Engineer: The target is a multidrug transporter from Thermoplasmata, possibly just one domain of it: MKNRENMSAEDLRKESDWALFRERRQEWIGKYYTRLLTECAEDLYGPGTPSERFWNLEKHIREKKRILWRLDEFSRTTMHRVITDMLELNVITFADLEGFSDLFTECVKDALDMRKSIPD

The starting binder is a 122-residue nanobody, numbered sequentially along its chain: QVQLAESGGGLVQAGGSLRLSCAASGRTSNLRSMGWFRQAPGKERDFVAGINFTKGSTYYADSVKGRFTITRDNYKNTLYLQMDSLKPEDTAVYYCKGQDVDRALGTVDLVWGQGTLVTVSS

Modelled complex:
């Protein structure tokens, strides 16, 4: 832990934002898993032969695994990207960022705007 | 709740055609897919054809590919099965199935119609 007497106002702001992320991330990730389980049940009980349903389910899980690995990252340096990813996926909204610093929220909003302006 | 009602079954000669209908009523906004199954006496209920409403994809059992066509009328919430080149082996009770998904509750419920008999004579 940094010495409080040497922490800048920016350092204190970053630590406050990090503390909120630590507190809330498990609930947010849980929402995403609940959504994914519902989508998997749609595949499992969806249209198609038993073989088609099995392989649709496997493909769905495989495609989402890459997203899940990114959302599970847990560090100060990846926090803003993880939250940006969760906003883009509609797992959370800006209302869920209540209590985060204005600078952090603006940074995330700018990152989202940048993604919309850059073709893949 | 969603309710499904089949119609259009009957007696037809081999080589003939029938069109089955399945009308969905009630709270249909949560339906994510619909399909047709059939059950011959003494056999298990087998998949015939289905539509995934989200992807728009259609699915057919190998035994009916090229002969049966599944379509949907979104405005009437009605699923159709056009059955051409019918064979005696197609004789069965045909059931409509719906997949009702409540994403807020995280539940998937299967809804079945009452069935309609199709008899194909040689």
């Amino acid at each position: 832990m940094k010495n409080r007497e040497n922490m800048s106002a920016e350092d204190l702001r970053k630590e406050s934002d990090w503390a909120l992320f630590r507190e809330r991330r498990q609930e947010w990730i849980g929402k995403y898993y609940t959504r994914l389980l519902t989508e998997c049940a749609e595949d499992l009980y969806g249209p198609g032969t038993p073989s088609e349903r099995f392989w649709n389910l496997e493909k769905h899980i495989r495609e989402k695994k890459r997203i899940l690995w990114r959302l599970d990252e847990f560090s100060r340096t990846t926090m803003h990207r993880v939250i940006t990813d969760m906003l883009e996926l509609n797992v959370i909204t800006f209302a869920d960022l209540e209590g985060f610093s204005d600078l952090f929220t603006e940074c995330v909003k700018d990152a989202l705007d940048m993604r919309k302006s850059i073709p893949d | 709740q969603v309710q499904l009602a089949e119609s259009g079954g009957g007696l037809v000669q081999a080589g003939g055609s029938l069109r089955l209908s399945c009308a969905a009523s009630g709270r249909t906004s949560n339906l994510r897919s619909m399909g047709w199954f059939r059950q011959a006496p003494g056999k298990e209920r087998d998949f015939v054809a289905g539509i995934n409403f989200t992807k728009g994809s259609t699915y057919y059992a190998d035994s009916v590919k090229g002969r049966f066509t599944i379509t949907r009328d979104n405005y009437k919430n009605t699923l159709y099965l056009q059955m051409d080149s019918l064979k005696p082996e197609d004789t069965a009770v045909y059931y409509c199935k719906g997949q009702d998904v409540d994403r807020a509750l995280g539940t998937v419920d299967l809804v079945w119609g009452q069935g309609t008999l199709v008899t194909v004579s040689s």

How does it sit on the target?

Analyst: It has no reliably predicted placement. All structures and outcomes here are computed, with none measured experimentally. Each design is compared with the best so far, which we call the template.

Engineer: Take A104E in the binder's CDR3, where the alanine has no defined partner. Is that an improvement or a regression?

Analyst: Neither; predicted binding is on par, and the template stays. The placement remains uncertain, so contacts offer no explanation.

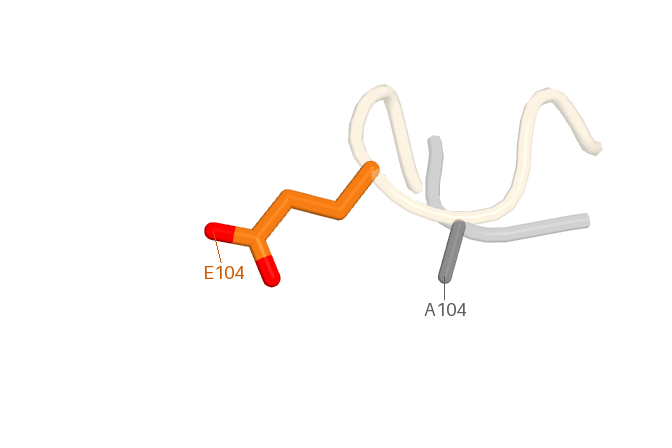
A104E, with no target residue near enough to draw; close-ups show old side chains in gray, new ones in orange and target residues in blue. Dashes in these pictures mark polar contacts in a single prediction; the text goes by what most predictions agree on, which may be fewer bonds.

Engineer: S33Y/Q99N changes CDR1 and CDR3, again with no established contacts. How does it rank against the template?

Analyst: The template is predicted to bind more strongly. The design finds no definite position, and the larger ring at 33 cannot be judged apart from the shorter amide at 99.

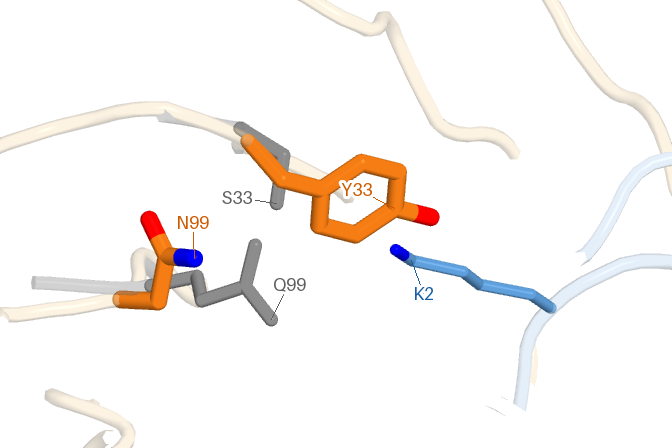
S33Y/Q99N with target K2, the old binder overlaid on the new pose.

Engineer: Does R32K/I51L, at CDR1 and CDR2 residues with no assigned partners, strengthen or weaken the complex?

Analyst: It weakens it in the predictions. Both substitutions are conservative, and without a dependable structure the cause is unclear.

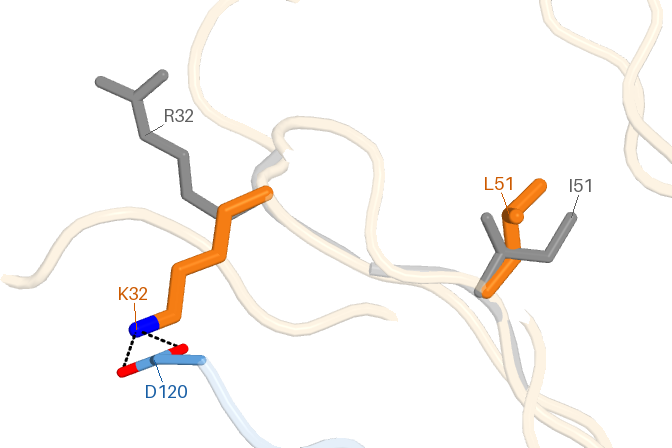
R32K/I51L with target D120, the old binder overlaid on the new pose.

Engineer: S29D/Q99L replaces two polar residues, in CDR1 and CDR3, whose contacts are also unresolved. Does association become less stable?

Analyst: No, it is predicted to become more stable, and this becomes the template. The binder now settles on an acidic helix and the adjoining loop of the target. L99 packs against target E42 and Y45, while D29 has no lasting contact. Leucine plausibly suits the tyrosine ring and the glutamate's carbon stem, though neither substitution is tested alone.

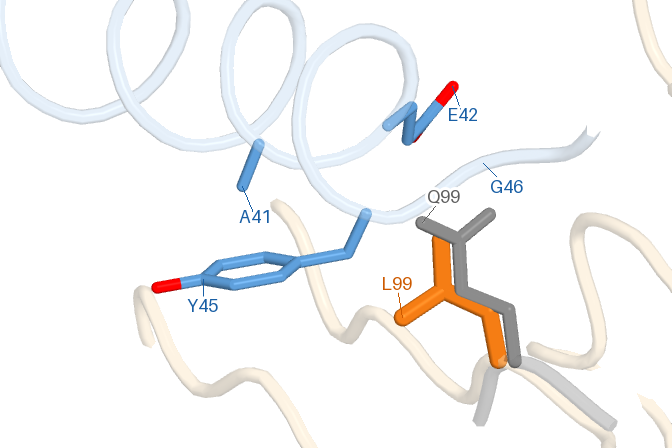
Q99L with target A41, E42, Y45 and G46.

Engineer: D102N neutralizes a CDR3 aspartate that grazes target T38. Is binding better or worse?

Analyst: Neither, by prediction, so D102 stays. N102 has no consistent partner, while binder T54 gains a hydrogen bond to target E42. The charge at 102 seems to matter little.

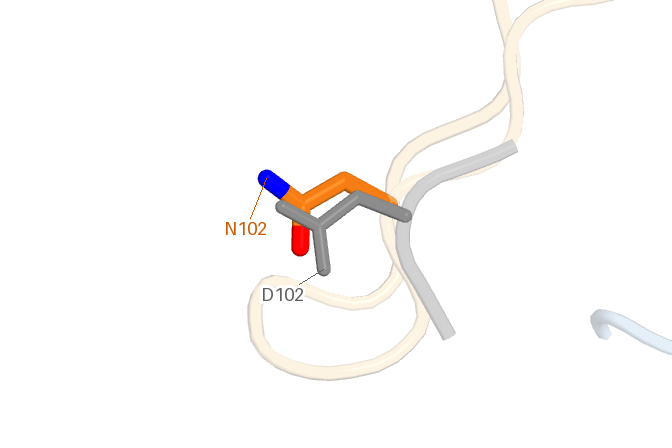
D102N, with no target residue within drawing range.

Engineer: Consider R32H/S33W/T54R/R103K. Both arginines form salt bridges with target E42, which T54 brushes. S33 rests on target P47, and R103 also lies against target T38 and E39. Which binds more strongly, design or template?

Analyst: The template, by a wide predicted margin. The design loses its defined placement. Histidine and lysine may not reproduce the arginines' reach and hydrogen bonding, and tryptophan may crowd the proline, but the effects are entangled.

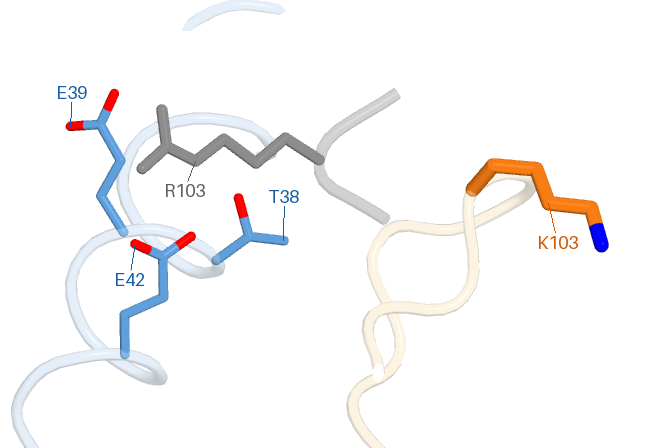
R103K with target T38, E39 and E42, the variant overlaid on the earlier pose.

Engineer: R103Y/T107I replaces that bridging CDR3 arginine and a threonine skimming target T38. Is the complex stronger or weaker?

Analyst: Weaker, as modelled. Y103 keeps the packing on target T38 and E39 but offers E42 only a hydrogen bond, and I107 has no steady partner. Binder K55 also loses its salt bridge to target D43, and binder Y59 its contacts with target E52 and N56. Losing positive charge beside an acidic helix is a likely contributor.

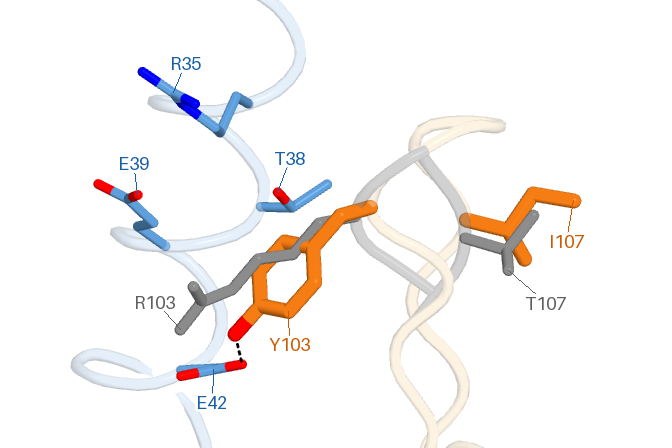
R103Y/T107I with target R35, T38, E39 and E42.

Engineer: In S33T/Y59Q/R103Q/V108L, S33 and R103 start with the contacts already described. Y59, in CDR2, covers target P47, G48 and E52 and hydrogen-bonds to N56, while V108 meets target A41 and Y45. Does this destabilize association?

Analyst: Yes, predicted stability falls sharply, and no clear binding position survives. Glutamines supply neither a flat ring nor a positive charge, which could undermine two anchors at once.

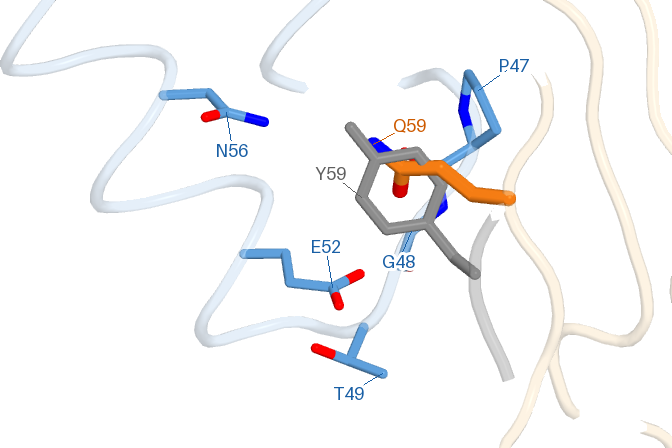
Y59Q with target P47, G48, T49, E52 and N56.

Engineer: Y59D/D102T/G106S/V108L changes the same tyrosine and valine, plus D102, lightly touching target T38, and G106, lightly touching target T34 and T38. Improvement or regression?

Analyst: A large predicted regression, with no trustworthy pose. Aspartate at 59 removes the ring and would bring negative charge near target E52. That is a reasonable suspect, though the other substitutions may contribute.

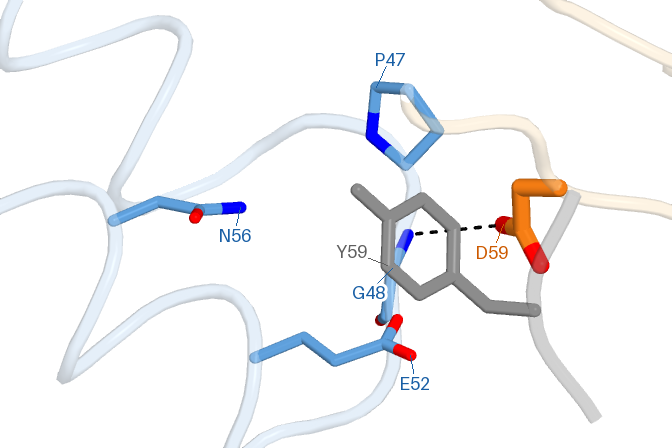
Y59D with target P47, G48, E52 and N56.

Engineer: T54Y alone enlarges the CDR2 threonine at the edge of target E42. Where does it rank?

Analyst: The template is expected to bind more strongly. Y54 gains no lasting contact, binder N52 comes off target P47, and binder Y59 loses its hydrogen bond to target N56. The added bulk may displace its CDR2 neighbors.

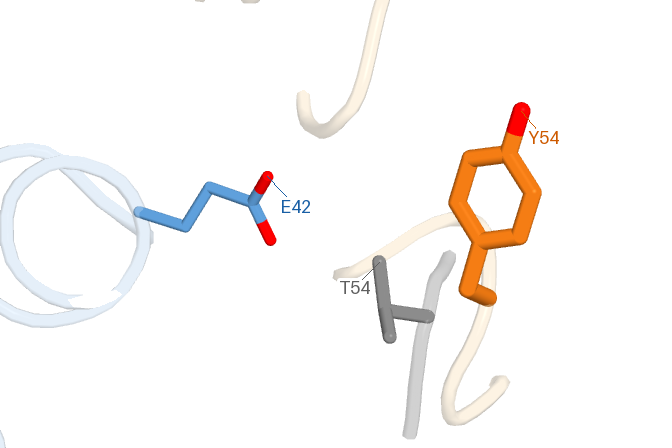
T54Y with target E42.

Engineer: T54H/K97D changes that threonine and a CDR3 lysine that hydrogen-bonds to the backbone of target Y45. Does it strengthen or weaken the complex?

Analyst: It weakens the modelled complex. Neither new residue holds a contact. Binder V108 picks up target T38, but binder N52, K55 and Y59 lose target P47, D43 and E52, respectively. Aspartate cannot donate lysine's hydrogen bond, and a ring at 54 may again disturb CDR2.

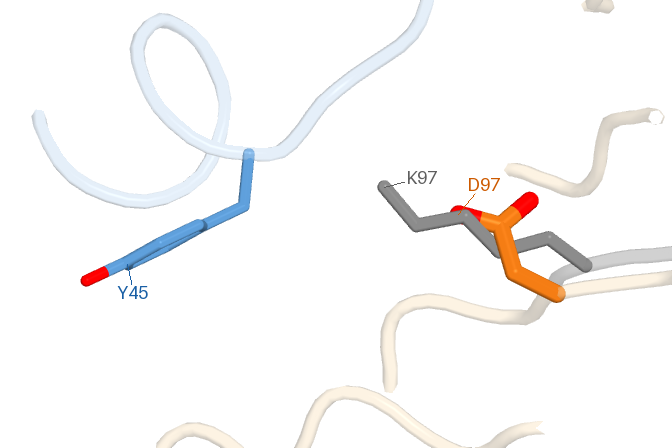
K97D with target Y45.

Engineer: G50W/Y59L replaces a CDR2 glycine just reaching target P47 and the tyrosine lying across that same loop. Is association less stable?

Analyst: Yes, much less in the predictions, and the placement becomes uncertain. Tryptophan probably needs more room than the loop allows, while leucine lacks tyrosine's flat face and hydroxyl. Either could be responsible.

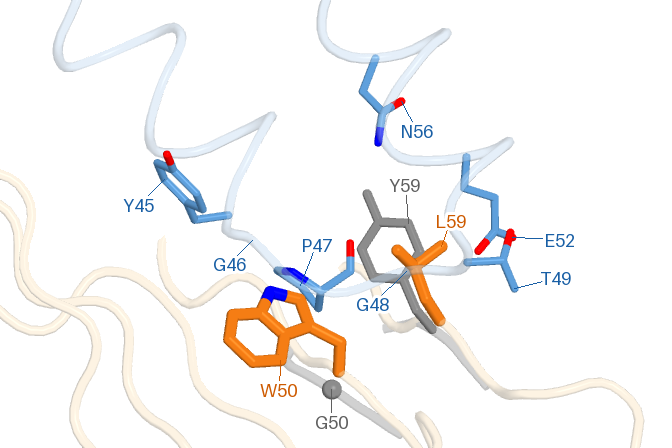
G50W/Y59L with target Y45 through T49, E52 and N56, the variant overlaid on the earlier pose.

Engineer: R32V/Y59F/T107I/L110Y alters the residues that, respectively, bridge to target E42, cover its P47 loop, graze its T38 and press against its Y45. Does binding improve or regress?

Analyst: It is predicted to regress severely, leaving no reliable pose. Valine cannot form the salt bridge, and phenylalanine cannot make the hydrogen bond to target N56. Keeping a ring at 59 is insufficient in this combination, although the hydroxyl's own value is not isolated.

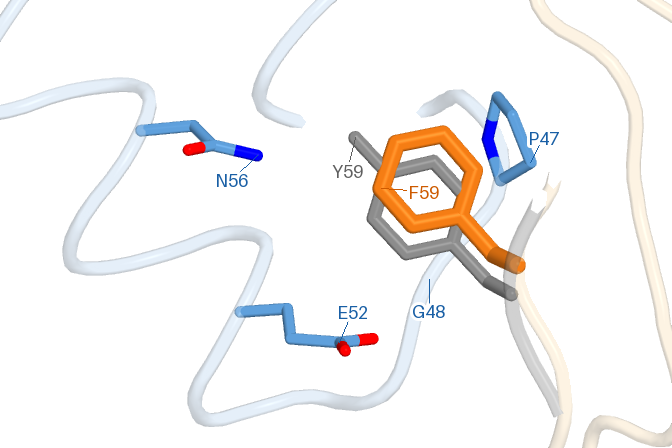
Y59F with target P47, G48, E52 and N56.

Engineer: G50E/T107H changes two residues with only glancing contacts, to target P47 and T38. How does it compare with the template?

Analyst: The template's computed binding is far stronger, and the design has no settled position. Both designs that enlarge G50 fare badly, suggesting that space there is tight, but each carries another substitution.

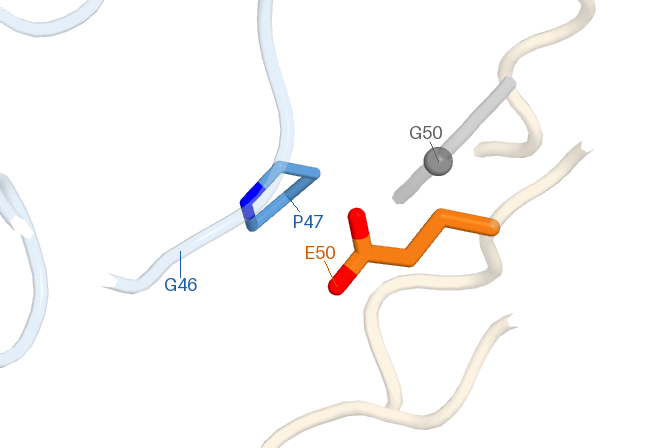
G50E with target G46 and P47.

Engineer: G56K/S57K/T58A/A104E changes three CDR2 residues and one in CDR3, none in steady contact with the target. Does the complex strengthen or weaken?

Analyst: It is predicted to strengthen, and all four substitutions enter the template. The new residues have no persistent partners either, so contacts do not explain the gain. The lysines might attract the acidic surface from a distance. A104E alone is neutral in the starting design, but its effect here is unknown.

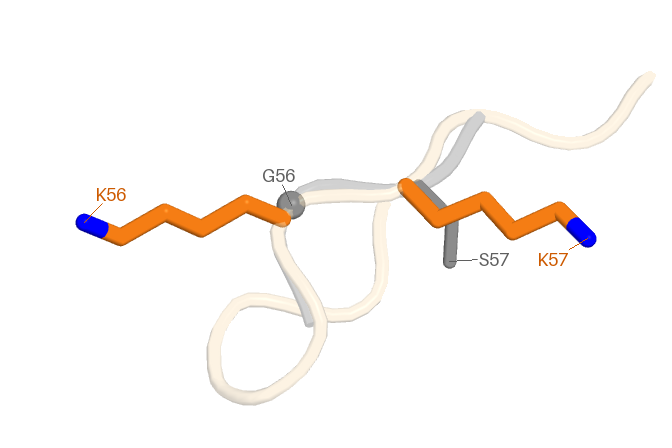
G56K/S57K, with no target residue close enough to show.

Engineer: V101A trims a CDR3 valine that sits against target T38 and E42. Does that make association less stable?

Analyst: No, computed stability rises, and this is the new template. A101 keeps only the contact with target E42. Binder N52 and V108 lose their packing on target P47 and Y45, and binder R103 loses a salt bridge to target E39. Those losses do not account for a gain; perhaps the smaller side chain relieves crowding against the helix.

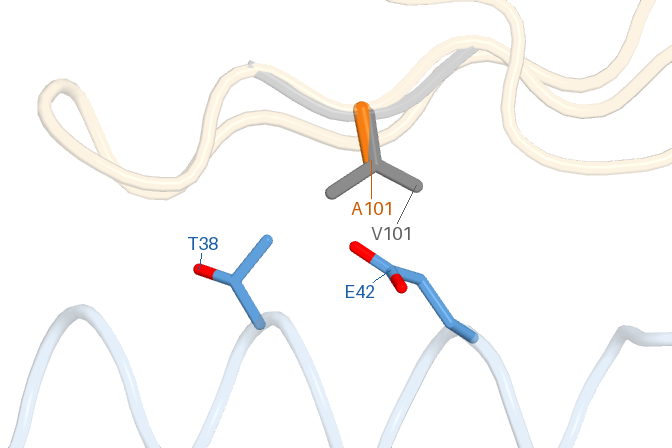
V101A with target T38 and E42.

Engineer: R103T/L110H replaces the arginine spanning target T38, E39 and E42 and the CDR3 leucine on target Y45. Is that an improvement or a regression?

Analyst: A predicted regression. T103 packs against target R35 and T38 without the salt bridge, and H110 still meets target Y45. Binder N52 regains target P47, while binder A101 loses target E42. The missing charge pair is a likely cause, though the more polar histidine could share the blame.

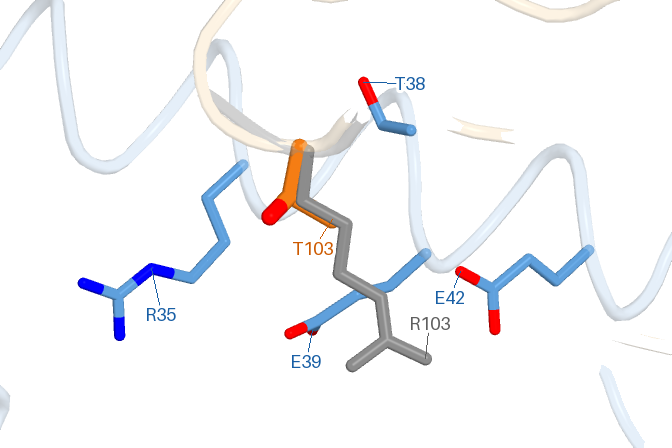
R103T with target R35, T38, E39 and E42.

Engineer: In A101V/R103E/G106P/T107R, the original A101 and R103 both engage target E42, while G106 and T107 brush target T38. Which binds more strongly, design or template?

Analyst: The template is predicted to be much stronger. The design docks differently, with E103 against target R81 and salt-bridged to target R115, and the other new residues lack stable contacts. Repulsion from target E39 and E42 could drive the move, and proline may also reshape CDR3.

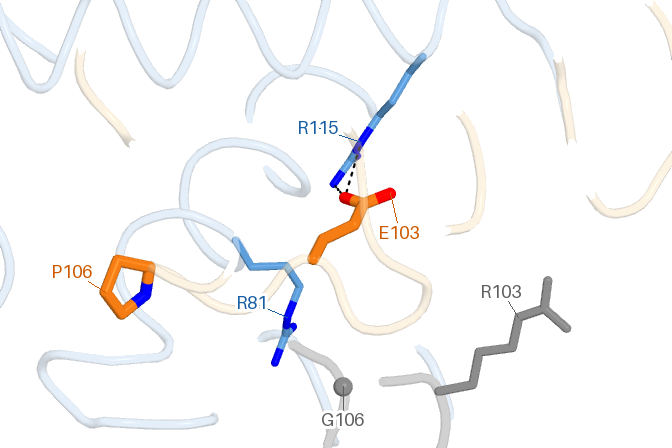
R103E/G106P with target R81 and R115, the old binder overlaid on the new pose.

Engineer: Which design is best overall?

Analyst: The one carrying S29D/G56K/S57K/T58A/Q99L/V101A/A104E. Its predicted binding is far better than the starting design's, and its interface is modelled with confidence: QVQLAESGGGLVQAGGSLRLSCAASGRTDNLRSMGWFRQAPGKERDFVAGINFTKKKAYYADSVKGRFTITRDNYKNTLYLQMDSLKPEDTAVYYCKGLDADRELGTVDLVWGQGTLVTVSS

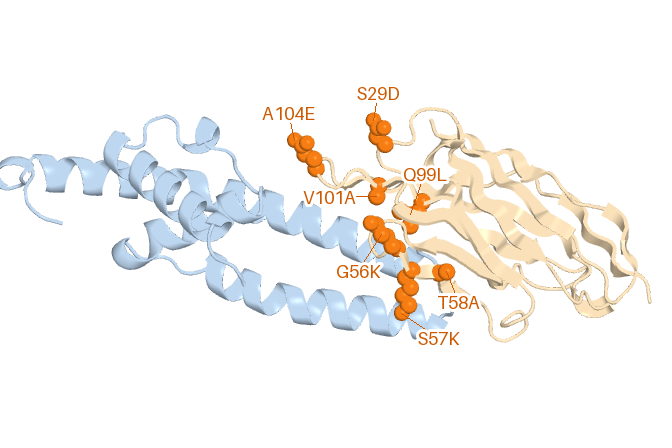
The whole final complex, target in pale blue and binder in pale orange, with side chains that differ from the start as orange spheres.

Engineer: What does this target want from a binder?

Analyst: The predictions favor positive charge facing its acidic helix: binder R32 and R103 paired with target E42, and binder K55 with target D43. They favor aliphatic packing alongside, with binder L99 and L110 on target Y45, and alanine over valine at 101. Binder K97 donates a hydrogen bond to the backbone of target Y45. Binder S33, framework F47 and Y59 gather around target P47, with that tyrosine also hydrogen-bonding to target N56. Lysines at binder 56 and 57 may help without touching.

They disfavor tyrosine at binder 54 and, on the evidence of combined substitutions only, enlarging G50 or S33, replacing Y59, or giving up R32, K97 or R103.